Client: The target is the copper chaperone PCu(A)C from Thermanaerothrix.

Target sequence: MLTSSSSHDSHSMNPQAESTETTSTAVYMVIRNLGRTPDRLVEVSTDMAAKSEIHQTVRSGDMMQMQPISALEIPPQGEVRLEPGGYHIMLMGLRQSLRVGDSLILTLNFEKSGRVEVKVTVRQP

Starting minibinder sequence: QYVPADELDIENDEALIMWSFYNGPQGVKIEKGKIYLMLYNAEKGRTVPYRVFPNTLEGRREIVDFALRERYKFLQLWSEEPIEIKQ

Predicted starting complex, target first:
């Protein structure tokens, strides 16, 4: 049985238009720990989203899954890459439309290093 | 992982799973007669079915066409500089 999604709820979704109704989006970055002890990213927040989660991507047989995690460890003298297919931050309930080139500020809360503000910018896929 | 659609071995399940995860809403789940297009549901804390296609060559082509048409809804945010912490 074929189920088409092309006609039902897509009138605001021009293929050439930037998304104006995205309710969630993924955030990627590199985090480097220049210190000598491990640290952990334990929370992310922003005034621009209702909720945020830290996710890992896992392969579950016949699909890829995103799973929320409570913390992301950053090894001492090392780095963690948040990138497609791996870890990411998911923002949910965006308070305004985003376009390529737009930026927003995240607050990353590290267990030891405390709060760090980060500018993130929308890229094309 | 970011193989162009015209290089995709669409009948290979692994290839379709990986391609759709990186180029579509959030991937697919393949069953004998059906393929589900999946989306993350924050309330449930897991990915759930969002659209259904037949598990046929035509259905697989429709999944790829849908993902390419809809990809602008799935913009990505990037930090241009590494975030450095020290304790």

Consultant: Every structure and outcome here comes from prediction, with no binding measured.

Client: In the first step, how would the binder mutation E62F change the interaction with the target?

Consultant: It likely wouldn't change the predicted binding, so the starting design remains the incumbent, our best so far. E62, in the binder's second helix, rests against target L2, while phenylalanine finds no lasting partner. That contact seems dispensable.

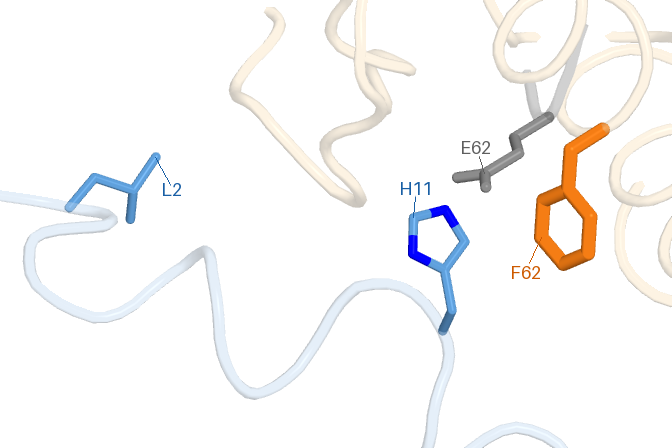
E62F near target L2 and H11, with the old side chain gray, the new one orange and target residues blue. Dashes in these pictures mark polar contacts in a single prediction; the text goes by what most predictions agree on, which may be fewer bonds.

Client: Say what W78Y does to the interaction.

Consultant: Nothing notable; the modelled interaction holds, and the incumbent stays. At this binder loop position, tyrosine keeps the contacts with target Y28 and R123 and the backbone hydrogen bond to T121, but no longer reaches P84. A smaller aromatic ring apparently suffices.

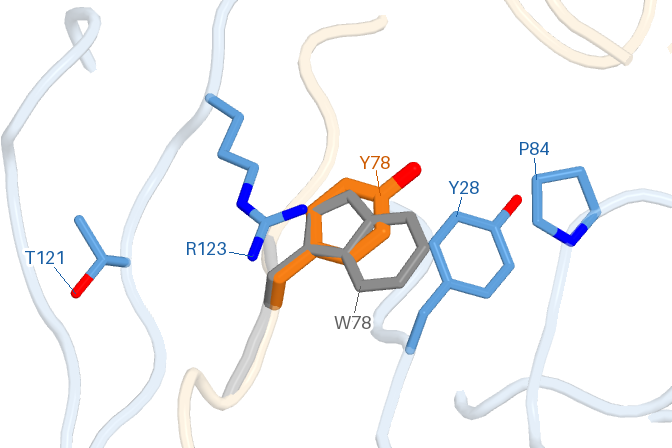
W78Y beside target Y28, P84, T121 and R123.

Client: Could Y22V with S79V weaken the interaction?

Consultant: Unlikely; it is predicted to stay similar, and neither is kept. In the binder's first helix, V22 still touches target P84 but loses G85. In the loop, V79 retains serine's contacts with target Y28 and M29 and adds the nonpolar V118 and V120. The effects may cancel, or both may be small.

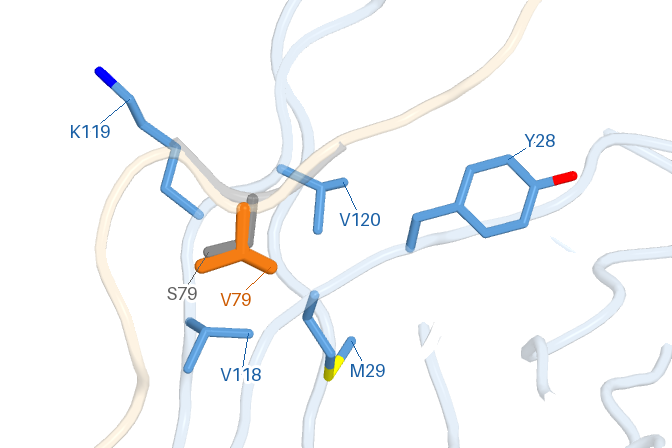
S79V among target Y28, M29, V118 and V120.

Client: How does the variant with Y40H and L75W compare with the incumbent in affinity?

Consultant: It falls short in the prediction and is set aside. Y40, on the binder's second strand, hydrogen-bonds to target E53 and H55. Histidine lies against target H55, M66, M90 and M92 without those bonds. Loop residue W75 gains target L98, R99 and V100, while binder I17 and M18 lose their contacts. The missing hydrogen bonds are a plausible cause, but either mutation could be responsible.

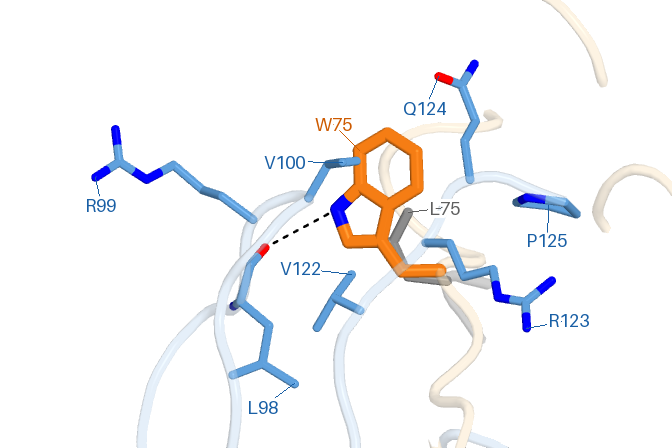
L75W near target L98, R99, V100 and V122.

Client: Any binding penalty from Q26H with Q76V?

Consultant: None; it's a predicted bonus, and this becomes the incumbent. On the binder's first strand, H26 stays against target M66 and adds a hydrogen bond to S24. In the loop, V76 keeps its contacts with target Y28 and R123 and adds P125. Binder K73 and L75 also pair with the target backbone at S24, and L75 at A26, giving up its bond to T25. Better backbone pairing may explain the gain, though neither mutation can be credited alone.

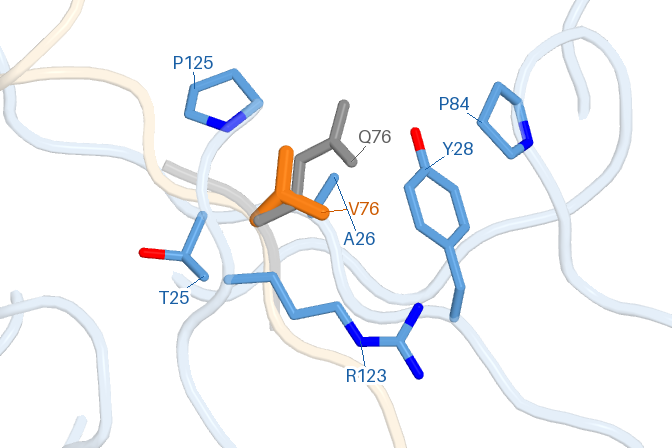
Q76V with target A26, Y28, R123 and P125.

Client: On this new background, does W78Y give better affinity than the incumbent has?

Consultant: No, computed affinity is about equal, so tryptophan stays. Tyrosine again loses target P84 while holding Y28, R123 and T121, which suggests that this position's contact with P84 adds little.

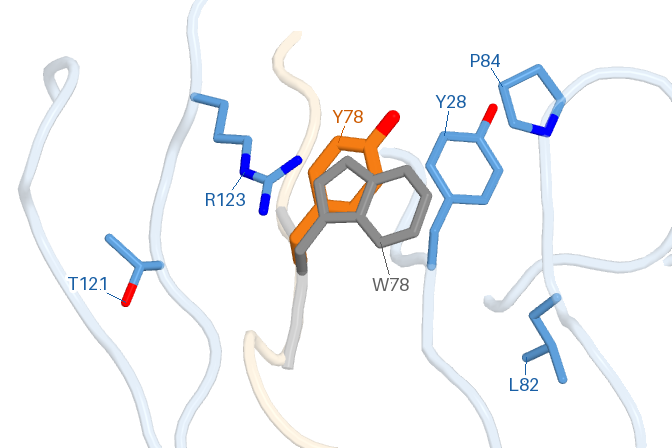
W78Y amid target Y28, L82, P84, T121 and R123.

Client: How would H26P change the interaction?

Consultant: It is predicted to weaken it, so H26 remains. Proline gives up histidine's contacts with target S24 and M66, and binder K73 loses its backbone bond to S24. Proline has neither a polar side chain nor a backbone NH, so it may unsettle the strand as well as remove those contacts.

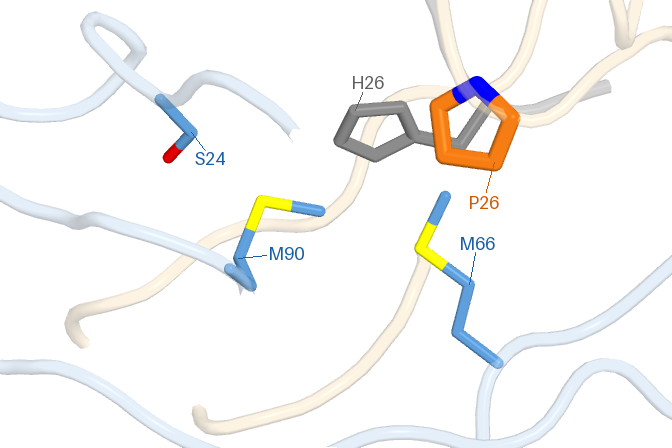
H26P near target S24, M66 and M90.

Client: Say what L77V does to the interaction.

Consultant: It loosens the modelled interaction and is dropped. Binder loop residue L77 sits in a largely nonpolar pocket formed by target T25, V27, L104 and V120 through V122, with backbone bonds to A26 and Y28. The shorter valine keeps those bonds but misses target L104, and binder H26, K73 and L75 lose their bonds to target S24. Underfilling the pocket may shift the neighboring backbone.

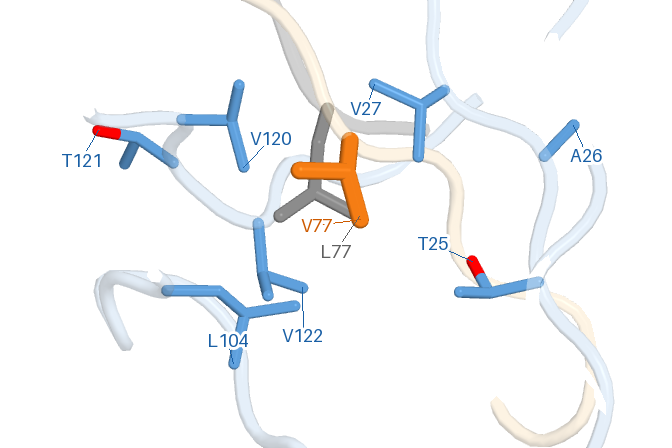
L77V among target T25, V27, L104, V120 and V122.

Client: Could L77Y weaken the interaction?

Consultant: Yes, it is expected to, and leucine stays. Tyrosine keeps leucine's partners and also reaches target L98 and S103, yet the same bonds to target S24 disappear. The ring may fit only by displacing the adjoining segment, so touching more of the target need not help.

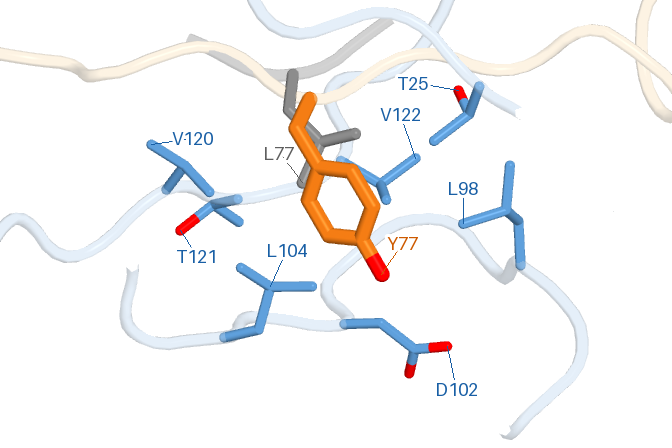
L77Y with target T25, L98, L104, V120 and V122.

Client: How does the variant with E14G and L77W compare with the incumbent?

Consultant: Its predicted affinity falls short, so neither is carried forward. Glycine removes the salt bridge from the binder's first helix to target R59, and generally destabilizes helices. Tryptophan hydrogen-bonds to target T25 and spreads onto L98, D102 and S103. Binder T47 gains bonds to target Q65, but binder K73 and L75 again lose their pairing with target S24. This fits a preference for leucine's size, although the step cannot separate that from the effect of E14G.

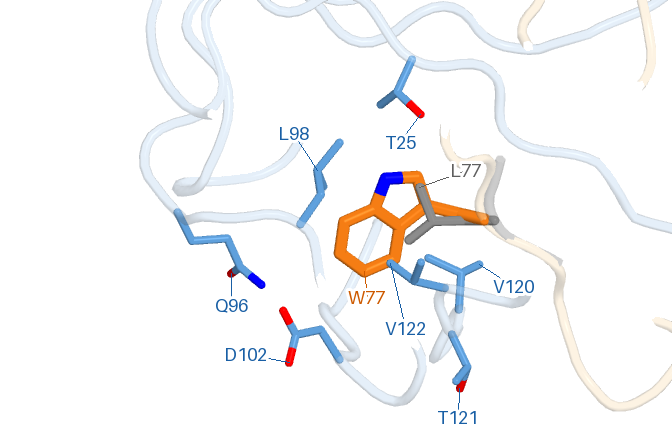
L77W beside target T25, L98, D102, V120 and V122.

Client: Any binding penalty from E80V?

Consultant: None is predicted, and no bonus either, so the incumbent stands. Binder loop residue E80 forms a salt bridge with target R123, whereas valine only grazes target K119 and T121. The charge pair seems to contribute little, perhaps because water competes for both partners.

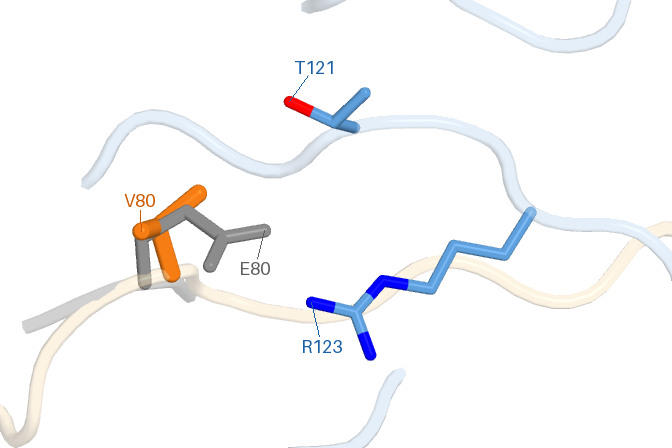
E80V near target T121 and R123.

Client: Does L75P give better affinity than the incumbent has?

Consultant: Yes, better computed affinity, making this the incumbent. Leucine's backbone bonds to target S24 and A26 give way to one with T25. Proline still touches target T25 and L98 and adds L94 and V122. Binder F21 also gains target P84 and G85, and binder Y22 gains target P125, though binder M18 leaves target M64. Proline's rigid ring may hold this loop in a shape that suits the nonpolar surface.

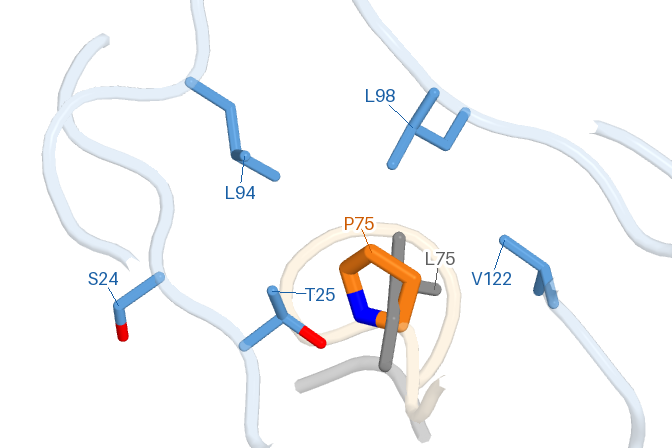
L75P among target S24, T25, L94, L98 and V122.

Client: How would P25M change the interaction?

Consultant: It would strengthen it greatly, according to the prediction, and it joins the incumbent. Neither residue at this binder loop position has a persistent target contact. Elsewhere, binder M18 gains target G85 and binder R71 gains target Q124, while binder Y40 and L77 lose target M92 and L104, respectively. These shifts don't explain so large a gain. Removing proline may free the backbone just before the first strand, but that is conjecture.

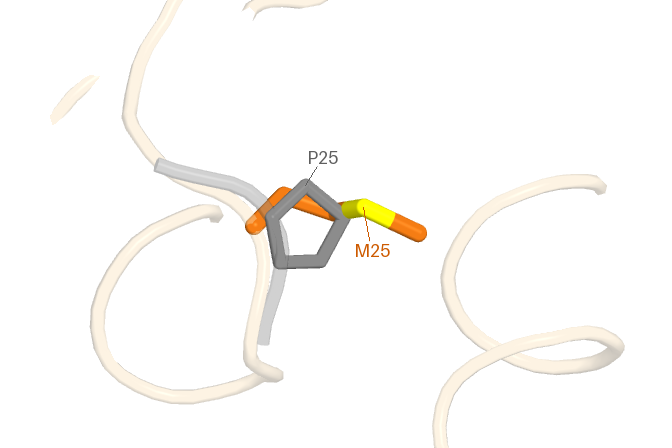
P25M, with no target residue close enough to be drawn.

Client: Say what F66L does to the interaction.

Consultant: It loosens the predicted interaction, so phenylalanine stays. Neither side chain, in the binder's second helix, makes lasting contact with the target. Despite some gains elsewhere, binder F21 loses target M66, and binder T47 loses its backbone bond to target Q65. The effect looks indirect, possibly through the binder's own packing.

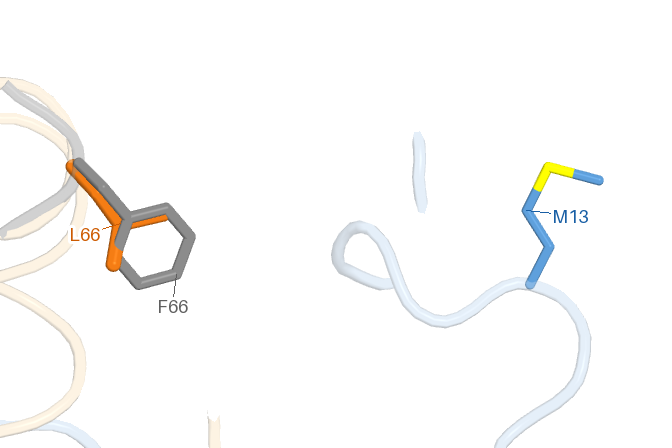
F66L with target M13.

Client: Could E84W weaken the interaction?

Consultant: Unlikely; modelled binding stays similar, and the incumbent is unchanged. On the binder's fourth strand, glutamate touches target L34. Tryptophan adds target R32, while binder P82 loses target V30. The extra bulk brings no evident net benefit.

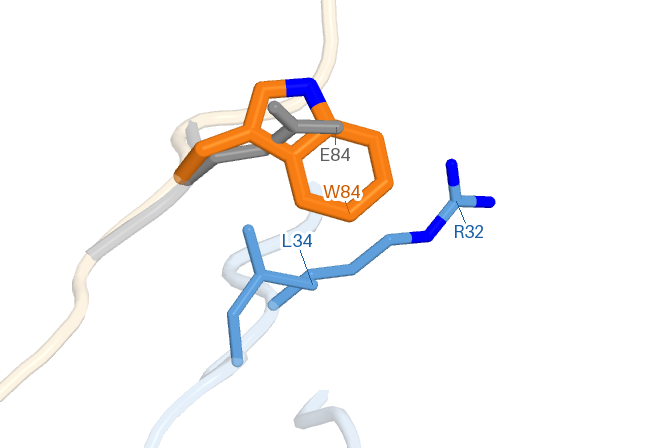
E84W beside target R32 and L34.

Client: How does the I83V variant compare with the incumbent in affinity?

Consultant: It matches it closely in the prediction and is not adopted. On that same strand, valine preserves isoleucine's backbone bonds to target V30 and R32 and its contacts with I31 and V118. Both are beta-branched residues that suit strands, and isoleucine's extra carbon appears unnecessary.

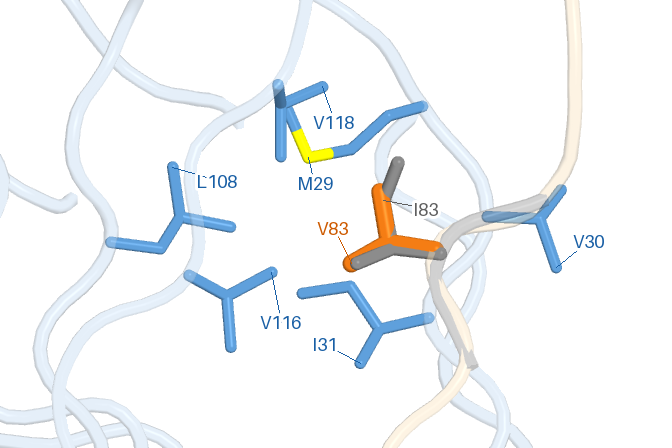
I83V among target M29, V30, I31 and V118.

Client: Any binding penalty from T47H?

Consultant: Yes, a large predicted penalty, so threonine stays. T47, on the binder's third strand, holds target Q65 through backbone and side-chain hydrogen bonds. Histidine loses these and leans on target M66 instead, while binder F21 loses target P84. Threonine's short hydroxyl-bearing side chain probably allows a close approach that the bulkier ring cannot.

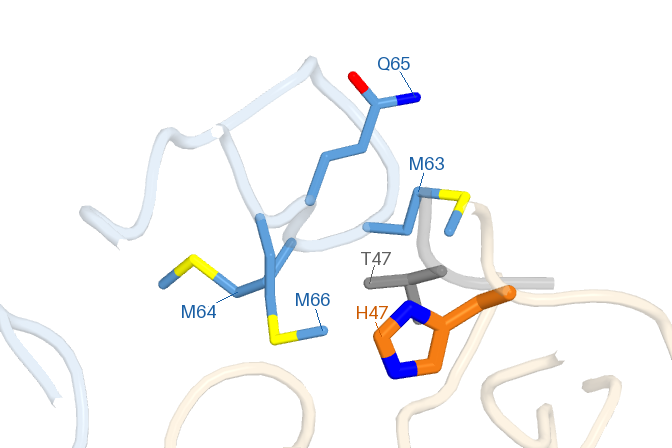
T47H near target M63, M64, Q65 and M66.

Client: Which design comes out best overall?

Consultant: The one carrying P25M, Q26H, L75P and Q76V, which is predicted to bind far better than the starting design.

Final sequence: QYVPADELDIENDEALIMWSFYNGMHGVKIEKGKIYLMLYNAEKGRTVPYRVFPNTLEGRREIVDFALRERYKFPVLWSEEPIEIKQ

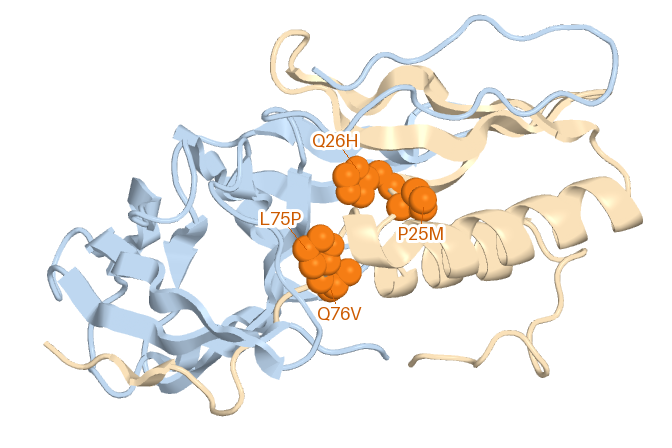
The whole final complex, with the target pale blue, the binder pale orange and side chains that differ from the start as orange spheres.

Client: What does this target want from a binder?

Consultant: The predictions favor an extended binder segment, from position 75 to 85, that pairs with the target backbone along A26 to L34 and at T121 and R123. Within it, they favor proline at 75 and leucine in the pocket at 77. Either tryptophan or tyrosine serves at 78, and either isoleucine or valine at 83, while 80 and 84 tolerate the replacements tried. Valine at 76 is favored together with histidine at 26.

On the target surface from E53 to M66, the favored design keeps a small hydrogen-bonding residue, binder T47, against target Q65. It also keeps binder Y40 bonded to target E53 and H55, and binder E14 paired with target R59, though the evidence for those comes only from double mutations. Away from direct contact, the predictions strongly favor methionine over proline at binder position 25, and prefer phenylalanine to leucine at 66.

In the binder, they argue against proline at 26, histidine at 47, and valine or an aromatic ring at 77. Extra bulk that reaches more of the target while disrupting nearby hydrogen bonds is repeatedly predicted to be a poor trade.